Scientist: The target is a bacterial ASCH domain-containing protein, possibly only one domain of it. Its sequence is: MNHLVFLEPRAMELEKILSGVKTMIAKEFDPARSNGHSVRPGDRLYFLRNKDECDLRVKATVVRVVPLINCLNEDLSQTLKEMQPKLQLTEEQFDFWSTTKQVLLVEFVSAQKITPIHVASNKITDRSDWIAFEDFSLITE
The binder is a nanobody, numbered sequentially along the chain. Its starting sequence is: QVQLQESGGGLVQAGGSLRLSCAVSGITVSKLQMYWYRQAPGKQRELVAIISTEGSTFYADSAKGRFTISRDNTKNTVYLQMDNLKPEDTAVYYCNALRRAGLYWGQGTQVTVSS

Predicted complex (target, then binder):
């Protein structure tokens, strides 16, 4: 399975990923919605700088997926602090994820630049920061 | 050193029940968010259930209504009660914990459900 991942440019996430210091990313985990497009080890990630970017520039391979639930007395902020060496969250991002009810932490390896692949924005109907797809023909022209 | 050991697997007929145990050593189980995963032959490992440090639970769709994760702090053990078992539940079941030093996995316990 392949995934489009739209990054936060103000957080310099693409740069952190390419330098090798950031090897983990957080996403919302909603079990009520379905497991049909769950992220799994071996899946491929394709990073875009932001939602306005149409070119895939970086790929990586998923190696670990950690689901977390945020409960009343559970200190998700403590777990995120422990993962910060890999997550490299800004203060604003940390505050956001520490209050999110259900979080999926996705660890990846082998982040590398690729020859840019143009994404057809008219084929992307989902407004999510994270979009699963099986075949590049579904997202390219 | 944190160690996890699963037990309680075996052969059971469809419609039957099993209770899996995950004995935790090296840390108090109530300090951990604990997981059950399973891996069927030829398939990727999939999440089954989570129990938080506070006892809140999550279940994958395949487990809802049939499986129950629980914890006994006096025995430092996490359980997976599996009821109304189906042949598609046949897998190796793993317990898992995430802590500062990384992931801790048990060796797994085989569950086989005959039709």
Where does the nanobody sit?

Colleague: Mostly along one strand of the target, Arg64 to Ile69, and the loop that follows, Asn70 to Leu72. That stretch is largely greasy, with backbone groups open to hydrogen bonding. Helices beside it add Asp75, Gln78, Thr79, Glu82 and Met83, and loops add Phe29, Arg40 and Pro41. No one has tested any of this at the bench: the structures and every effect on binding are a model's predictions.

Scientist: Start with Y35V, in CDR1. Does the variant weaken or strengthen the association with the target?

Colleague: It weakens it, by prediction, so the starting design stays the baseline. Tyr35 packs against the target's Pro67 and its side chain hydrogen-bonds to that residue's backbone. With Val35 the model finds no placement it trusts. Valine is smaller and has no polar group to make that bond, which probably explains the loss.

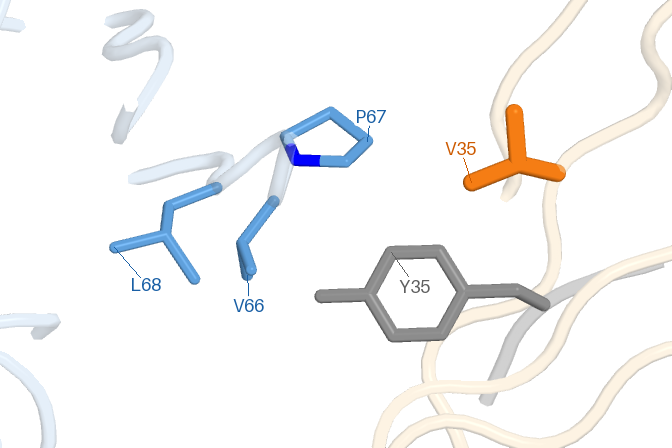
Close-up of Y35V, with the old side chain in gray, the new one in orange and the target's Val66, Pro67 and Leu68 in blue. Here and below, any dashes link polar atoms that lie close in one sampled model; the text goes by what most predictions agree on, which may be fewer bonds.

Scientist: Next is Q33R, also in CDR1. How do you rate it as a modification?

Colleague: Harmful, most likely, as the model sees it; the baseline is unchanged. The Gln33 side chain hydrogen-bonds to the backbone of the target's Ile69. Arg33 yields no reliable pose, so its contacts can't be read. A long, charged side chain is probably a poor match for this greasy strand.

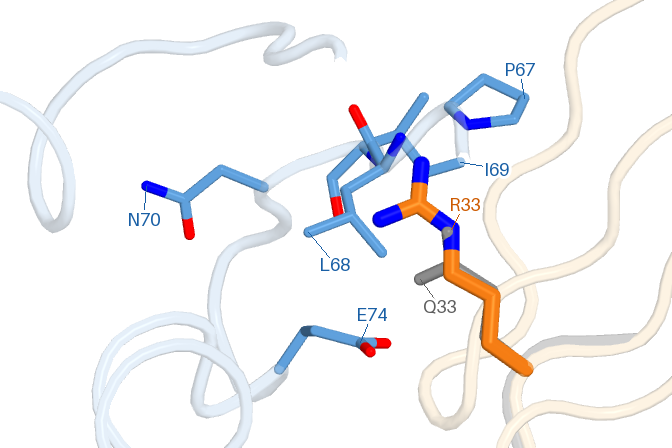
Close-up of Q33R, the variant laid onto the earlier design's pose, with the target's Pro67, Leu68, Ile69, Asn70 and Glu74.

Scientist: R100G is in CDR3. Does it reduce the binder's affinity?

Colleague: No, predicted affinity increases, and Gly100 joins the baseline. Arg100 packs against the target's Glu82, an oppositely charged partner. Gly100 gives that up, but its backbone hydrogen-bonds to Thr79. Perhaps losing the bulky side chain lets the loop come close enough for that bond.

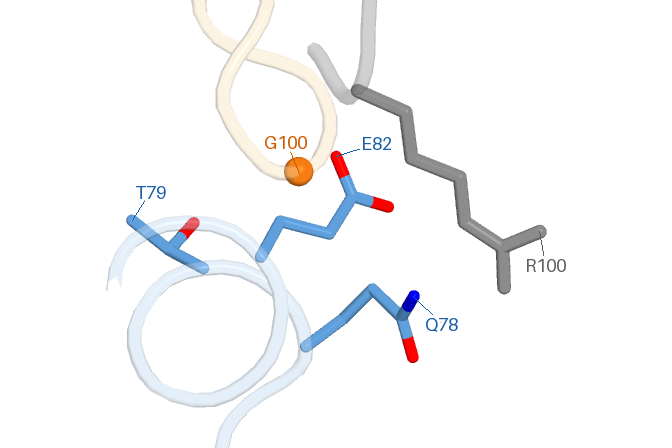
Close-up of R100G, the old binder laid onto the new pose, with the target's Gln78, Thr79 and Glu82.

Scientist: L103I is further along CDR3. Does this variant gain or lose affinity compared with the baseline?

Colleague: Neither; the model has affinity conserved, and Leu103 stays. Leu103 packs against the target's Arg64, and Ile103 does the same. The two side chains are similar in size and equally greasy, so a similar result is unsurprising.

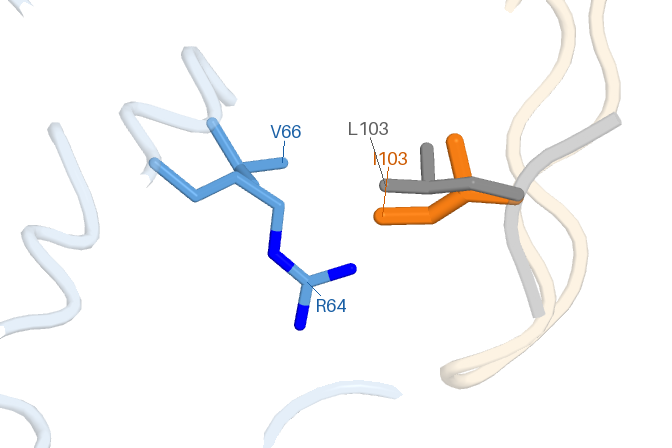
Close-up of L103I, with the target's Arg64 and Val66.

Scientist: Back to position 100, with G100D. Does it weaken or strengthen the association?

Colleague: The prediction is that it weakens it, so Gly100 stays. The glycine's backbone bond to Thr79 disappears, and Asp100 sits near Glu82, another negative charge. Elsewhere, Gln33 loses a hydrogen bond to the backbone of Pro67. Repulsion between the two acids is a likely contributor.

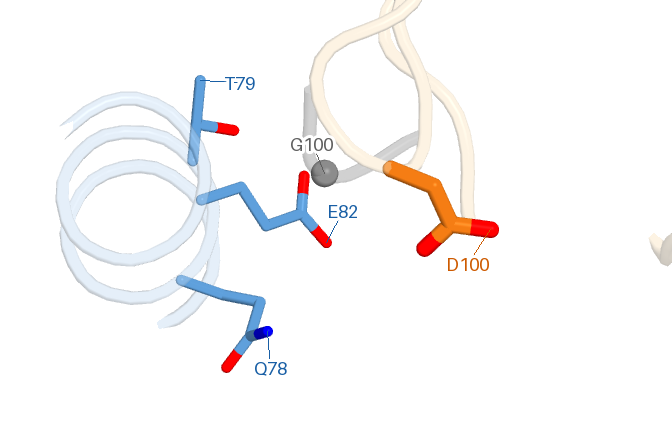
Close-up of G100D, with the target's Gln78, Thr79 and Glu82.

Scientist: And Q33M, at the CDR1 position where arginine was tried? How do you rate it?

Colleague: Neutral, most likely, on the model's ranking; Gln33 stays. In this baseline Gln33 hydrogen-bonds to the backbone of both Pro67 and Ile69. Met33 has neither bond but packs against Leu68. Greasy contact with the strand may make up for the lost polar ones.

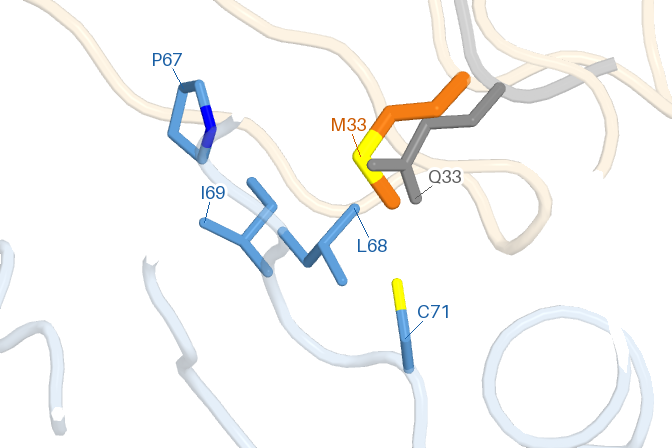
Close-up of Q33M, with the target's Pro67, Leu68, Ile69 and Cys71.

Scientist: A101F is next to Gly100 in CDR3. Does it reduce affinity?

Colleague: Yes, and the predicted drop is large, so Ala101 stays. Ala101 hydrogen-bonds through its backbone to Glu82 and packs against Glu82 and Met83. Phe101 leaves the model without a dependable pose. The likely problem is size: a big ring where a small side chain sits close to the helix.

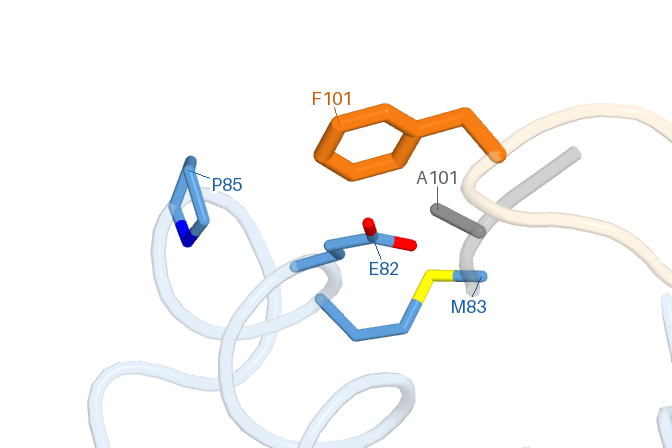
Close-up of A101F, with the target's Glu82, Met83 and Pro85.

Scientist: L103Q returns to the position facing Arg64. Does the variant gain or lose affinity?

Colleague: It gains affinity, according to the predictions, and Gln103 joins Gly100 in the baseline. Leu103 only packs against Arg64, whereas Gln103 hydrogen-bonds to it. A polar side chain probably suits a charged arginine better than a greasy one does, which also fits the lack of change with isoleucine.

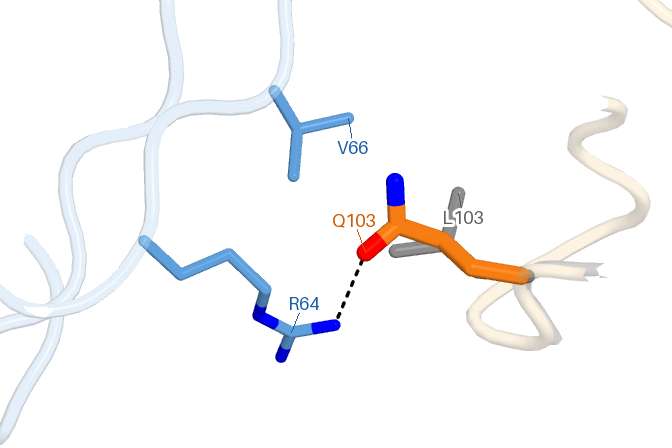
Close-up of L103Q, with the target's Arg64 and Val66.

Scientist: F58W is in CDR2. Does it weaken or strengthen the association?

Colleague: It does neither, as far as the model can tell, and Phe58 stays. Phe58 packs against the target's Phe29, Pro31 and Ile69, and Trp58 keeps all three contacts. Both are large aromatic side chains, so this patch seems able to take either.

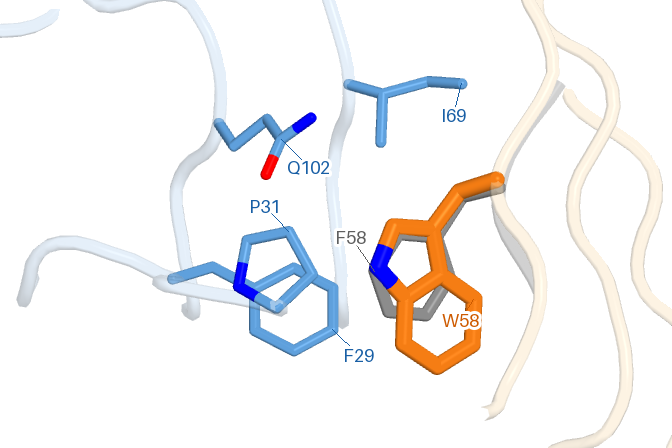
Close-up of F58W, with the target's Phe29, Pro31, Ile69 and Gln102.

Scientist: S52Y, also in CDR2: how do you rate that one?

Colleague: Harmful, most likely, with a large predicted loss; Ser52 stays. Ser52 is a small residue packed against Ile69. With Tyr52 the model can't commit to a pose. There is probably too little room here for a bulky ring.

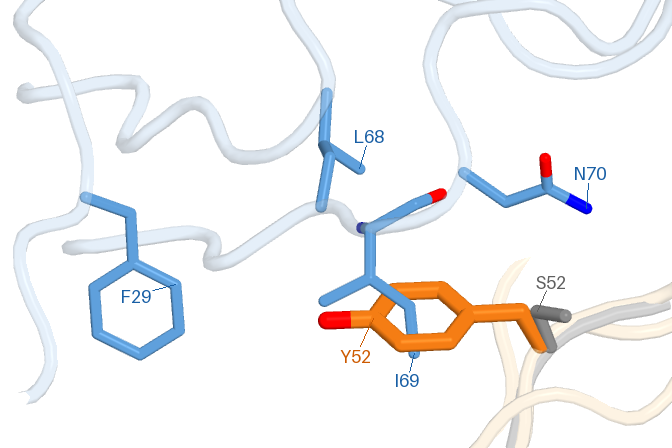
Close-up of S52Y, the variant laid onto the earlier design's pose, with the target's Phe29, Leu68, Ile69 and Asn70.

Scientist: E54K reverses a charge in CDR2. Does it reduce affinity?

Colleague: No, predicted affinity holds steady, and Glu54 stays. Glu54 packs against the target's Asn73. Lys54 has only slight contact with Cys71 and Leu72, while the binder's Phe58 picks up contact with the target's Gln102. Neither charge seems to have a strong partner here, which may be why the swap matters little.

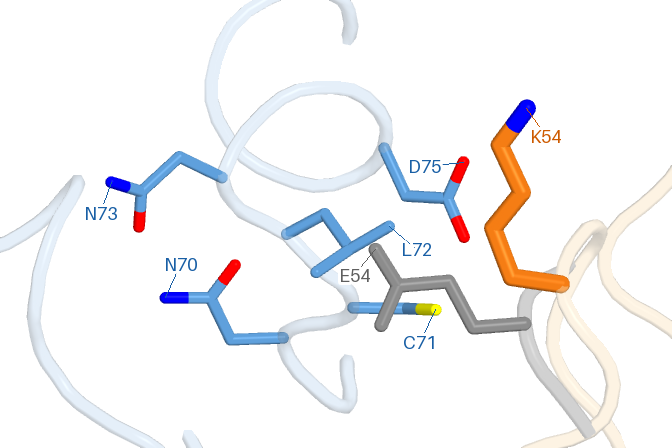
Close-up of E54K, with the target's Asn70, Cys71, Leu72, Asn73 and Asp75.

Scientist: G100A adds just one methyl group to the CDR3 glycine. Does the variant gain or lose affinity?

Colleague: It loses affinity in the model's ranking, so Gly100 stays. The backbone bond from Gly100 to Thr79 goes, and so does the one from Ala101 to Glu82. Ala100 packs against Glu82 instead. Even a small side chain seems to disturb the loop's backbone bonding.

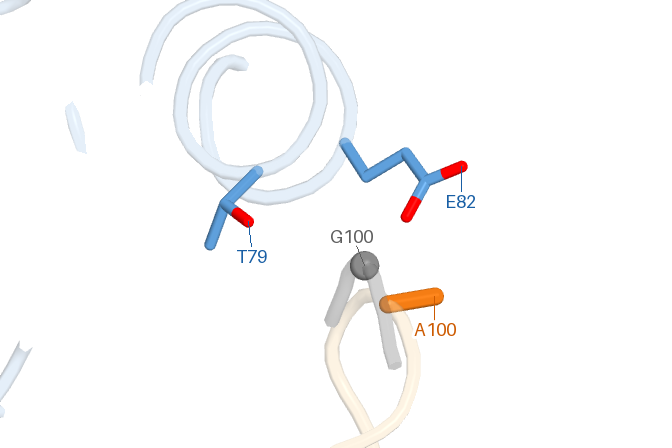
Close-up of G100A, with the target's Thr79 and Glu82.

Scientist: R99K sits just before that glycine. Does it weaken or strengthen the association?

Colleague: Neither, by prediction; Arg99 stays. Arg99 has only marginal contact with Glu82, and Lys99 is much the same. The positive charge is kept, so little changes.

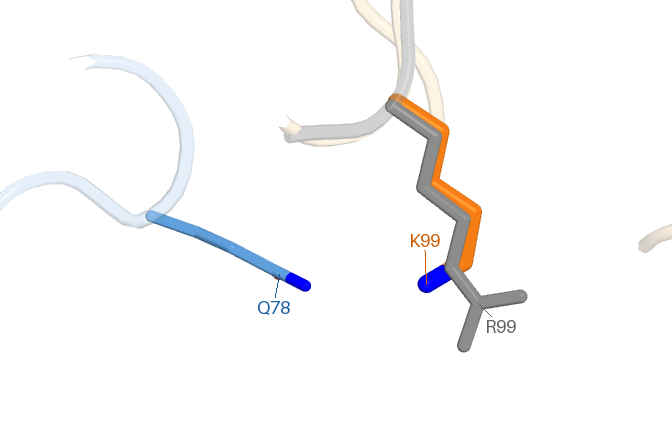
Close-up of R99K, with the target's Gln78.

Scientist: Y35E puts an acid at the CDR1 tyrosine. How do you rate it?

Colleague: Harmful, most likely, and by a large predicted margin; Tyr35 stays. The tyrosine's packing on Pro67 and its hydrogen bond to the backbone there have no readable replacement, because Glu35 gives no trustworthy pose. A charged side chain without a ring is probably a poor partner for a proline.

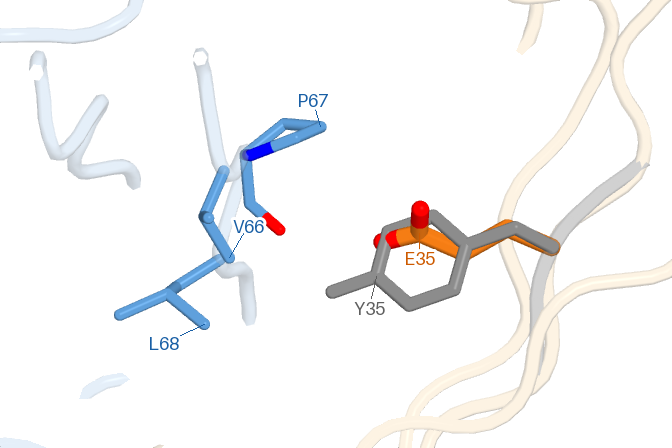
Close-up of Y35E, the variant laid onto the earlier design's pose, with the target's Val66, Pro67 and Leu68.

Scientist: S56F is in CDR2, near the target's loop. Does it reduce affinity?

Colleague: Yes, predicted affinity falls, and Ser56 stays. Ser56 only grazes Ile69, while Phe56 packs against Cys71. On contacts alone that looks like a gain, so they don't explain the result.

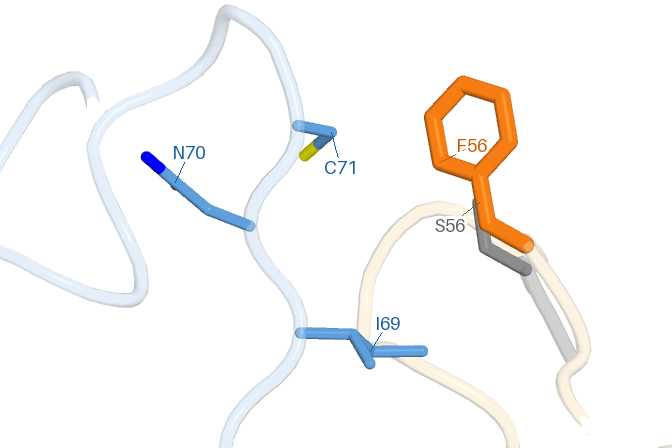
Close-up of S56F, with the target's Ile69, Asn70 and Cys71.

Scientist: Q33I is another greasy choice in CDR1. Does the variant gain or lose affinity compared with the baseline?

Colleague: It gains affinity, the model predicts, and Ile33 joins the baseline. Gln33's hydrogen bond to the backbone of Ile69 is lost, and Ile33 packs against Cys71. Glu54 shifts from Asn73 to Leu72, while Ser52 loses Ile69 and Phe58 loses Pro31. A greasy side chain probably suits this surface, though the contact changes are too mixed to settle it.

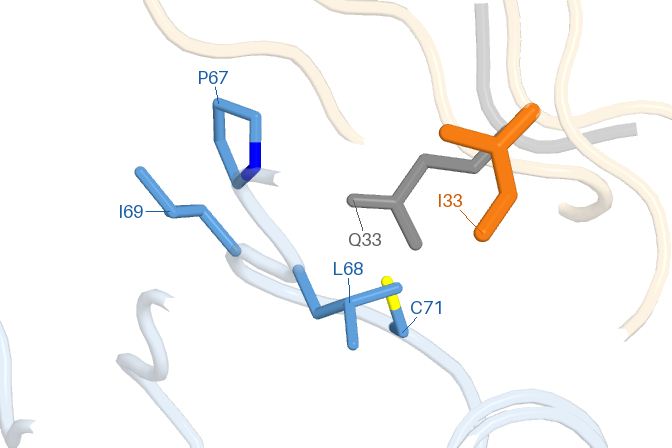
Close-up of Q33I, with the target's Pro67, Leu68, Ile69 and Cys71.

Scientist: So which design comes out best overall?

Colleague: The one carrying Q33I, R100G and L103Q. It ranks far better than the start, and its modelled interface is confident. Its sequence is: QVQLQESGGGLVQAGGSLRLSCAVSGITVSKLIMYWYRQAPGKQRELVAIISTEGSTFYADSAKGRFTISRDNTKNTVYLQMDNLKPEDTAVYYCNALRGAGQYWGQGTQVTVSS

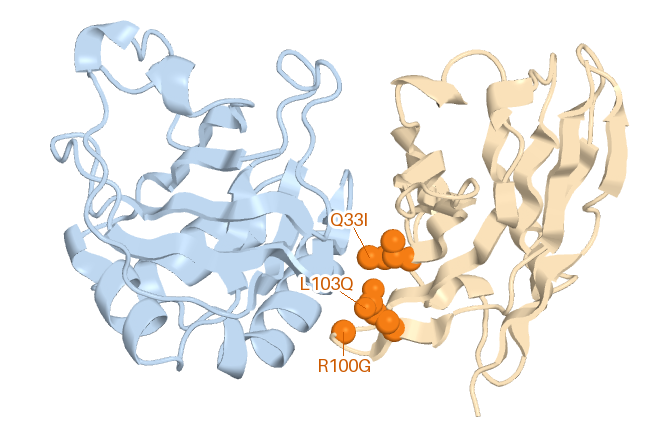
The whole final complex, with the target in pale blue, the binder in pale orange and the side chains that differ from the start as orange spheres.

Scientist: What does this target want from a binder, then?

Colleague: The predictions favor a greasy, aromatic centre with a close-fitting CDR3 beside it. Tyr35 anchors the centre through Pro67, and neither valine nor glutamate replaces it. Position 58 wants a large aromatic against Phe29 and Ile69; phenylalanine and tryptophan do equally well. At position 33, isoleucine ranks above glutamine, methionine matches glutamine, and arginine is worse, so uncharged and greasy is the safer choice.

In CDR3, keep glycine at 100, since both alanine and aspartate cost affinity, and keep residue 101 small. Both residues use their backbones to bond with the helix, at Thr79 and Glu82. At 103, a polar side chain that can hydrogen-bond to Arg64 is favored over a greasy one.

Avoid bulk at 52 and 101, and phenylalanine at 56, though the reason there is unclear. Avoid an acid near Glu82. Positions 54 and 99 tolerate the one swap tried at each, so they look like poor places to seek large gains.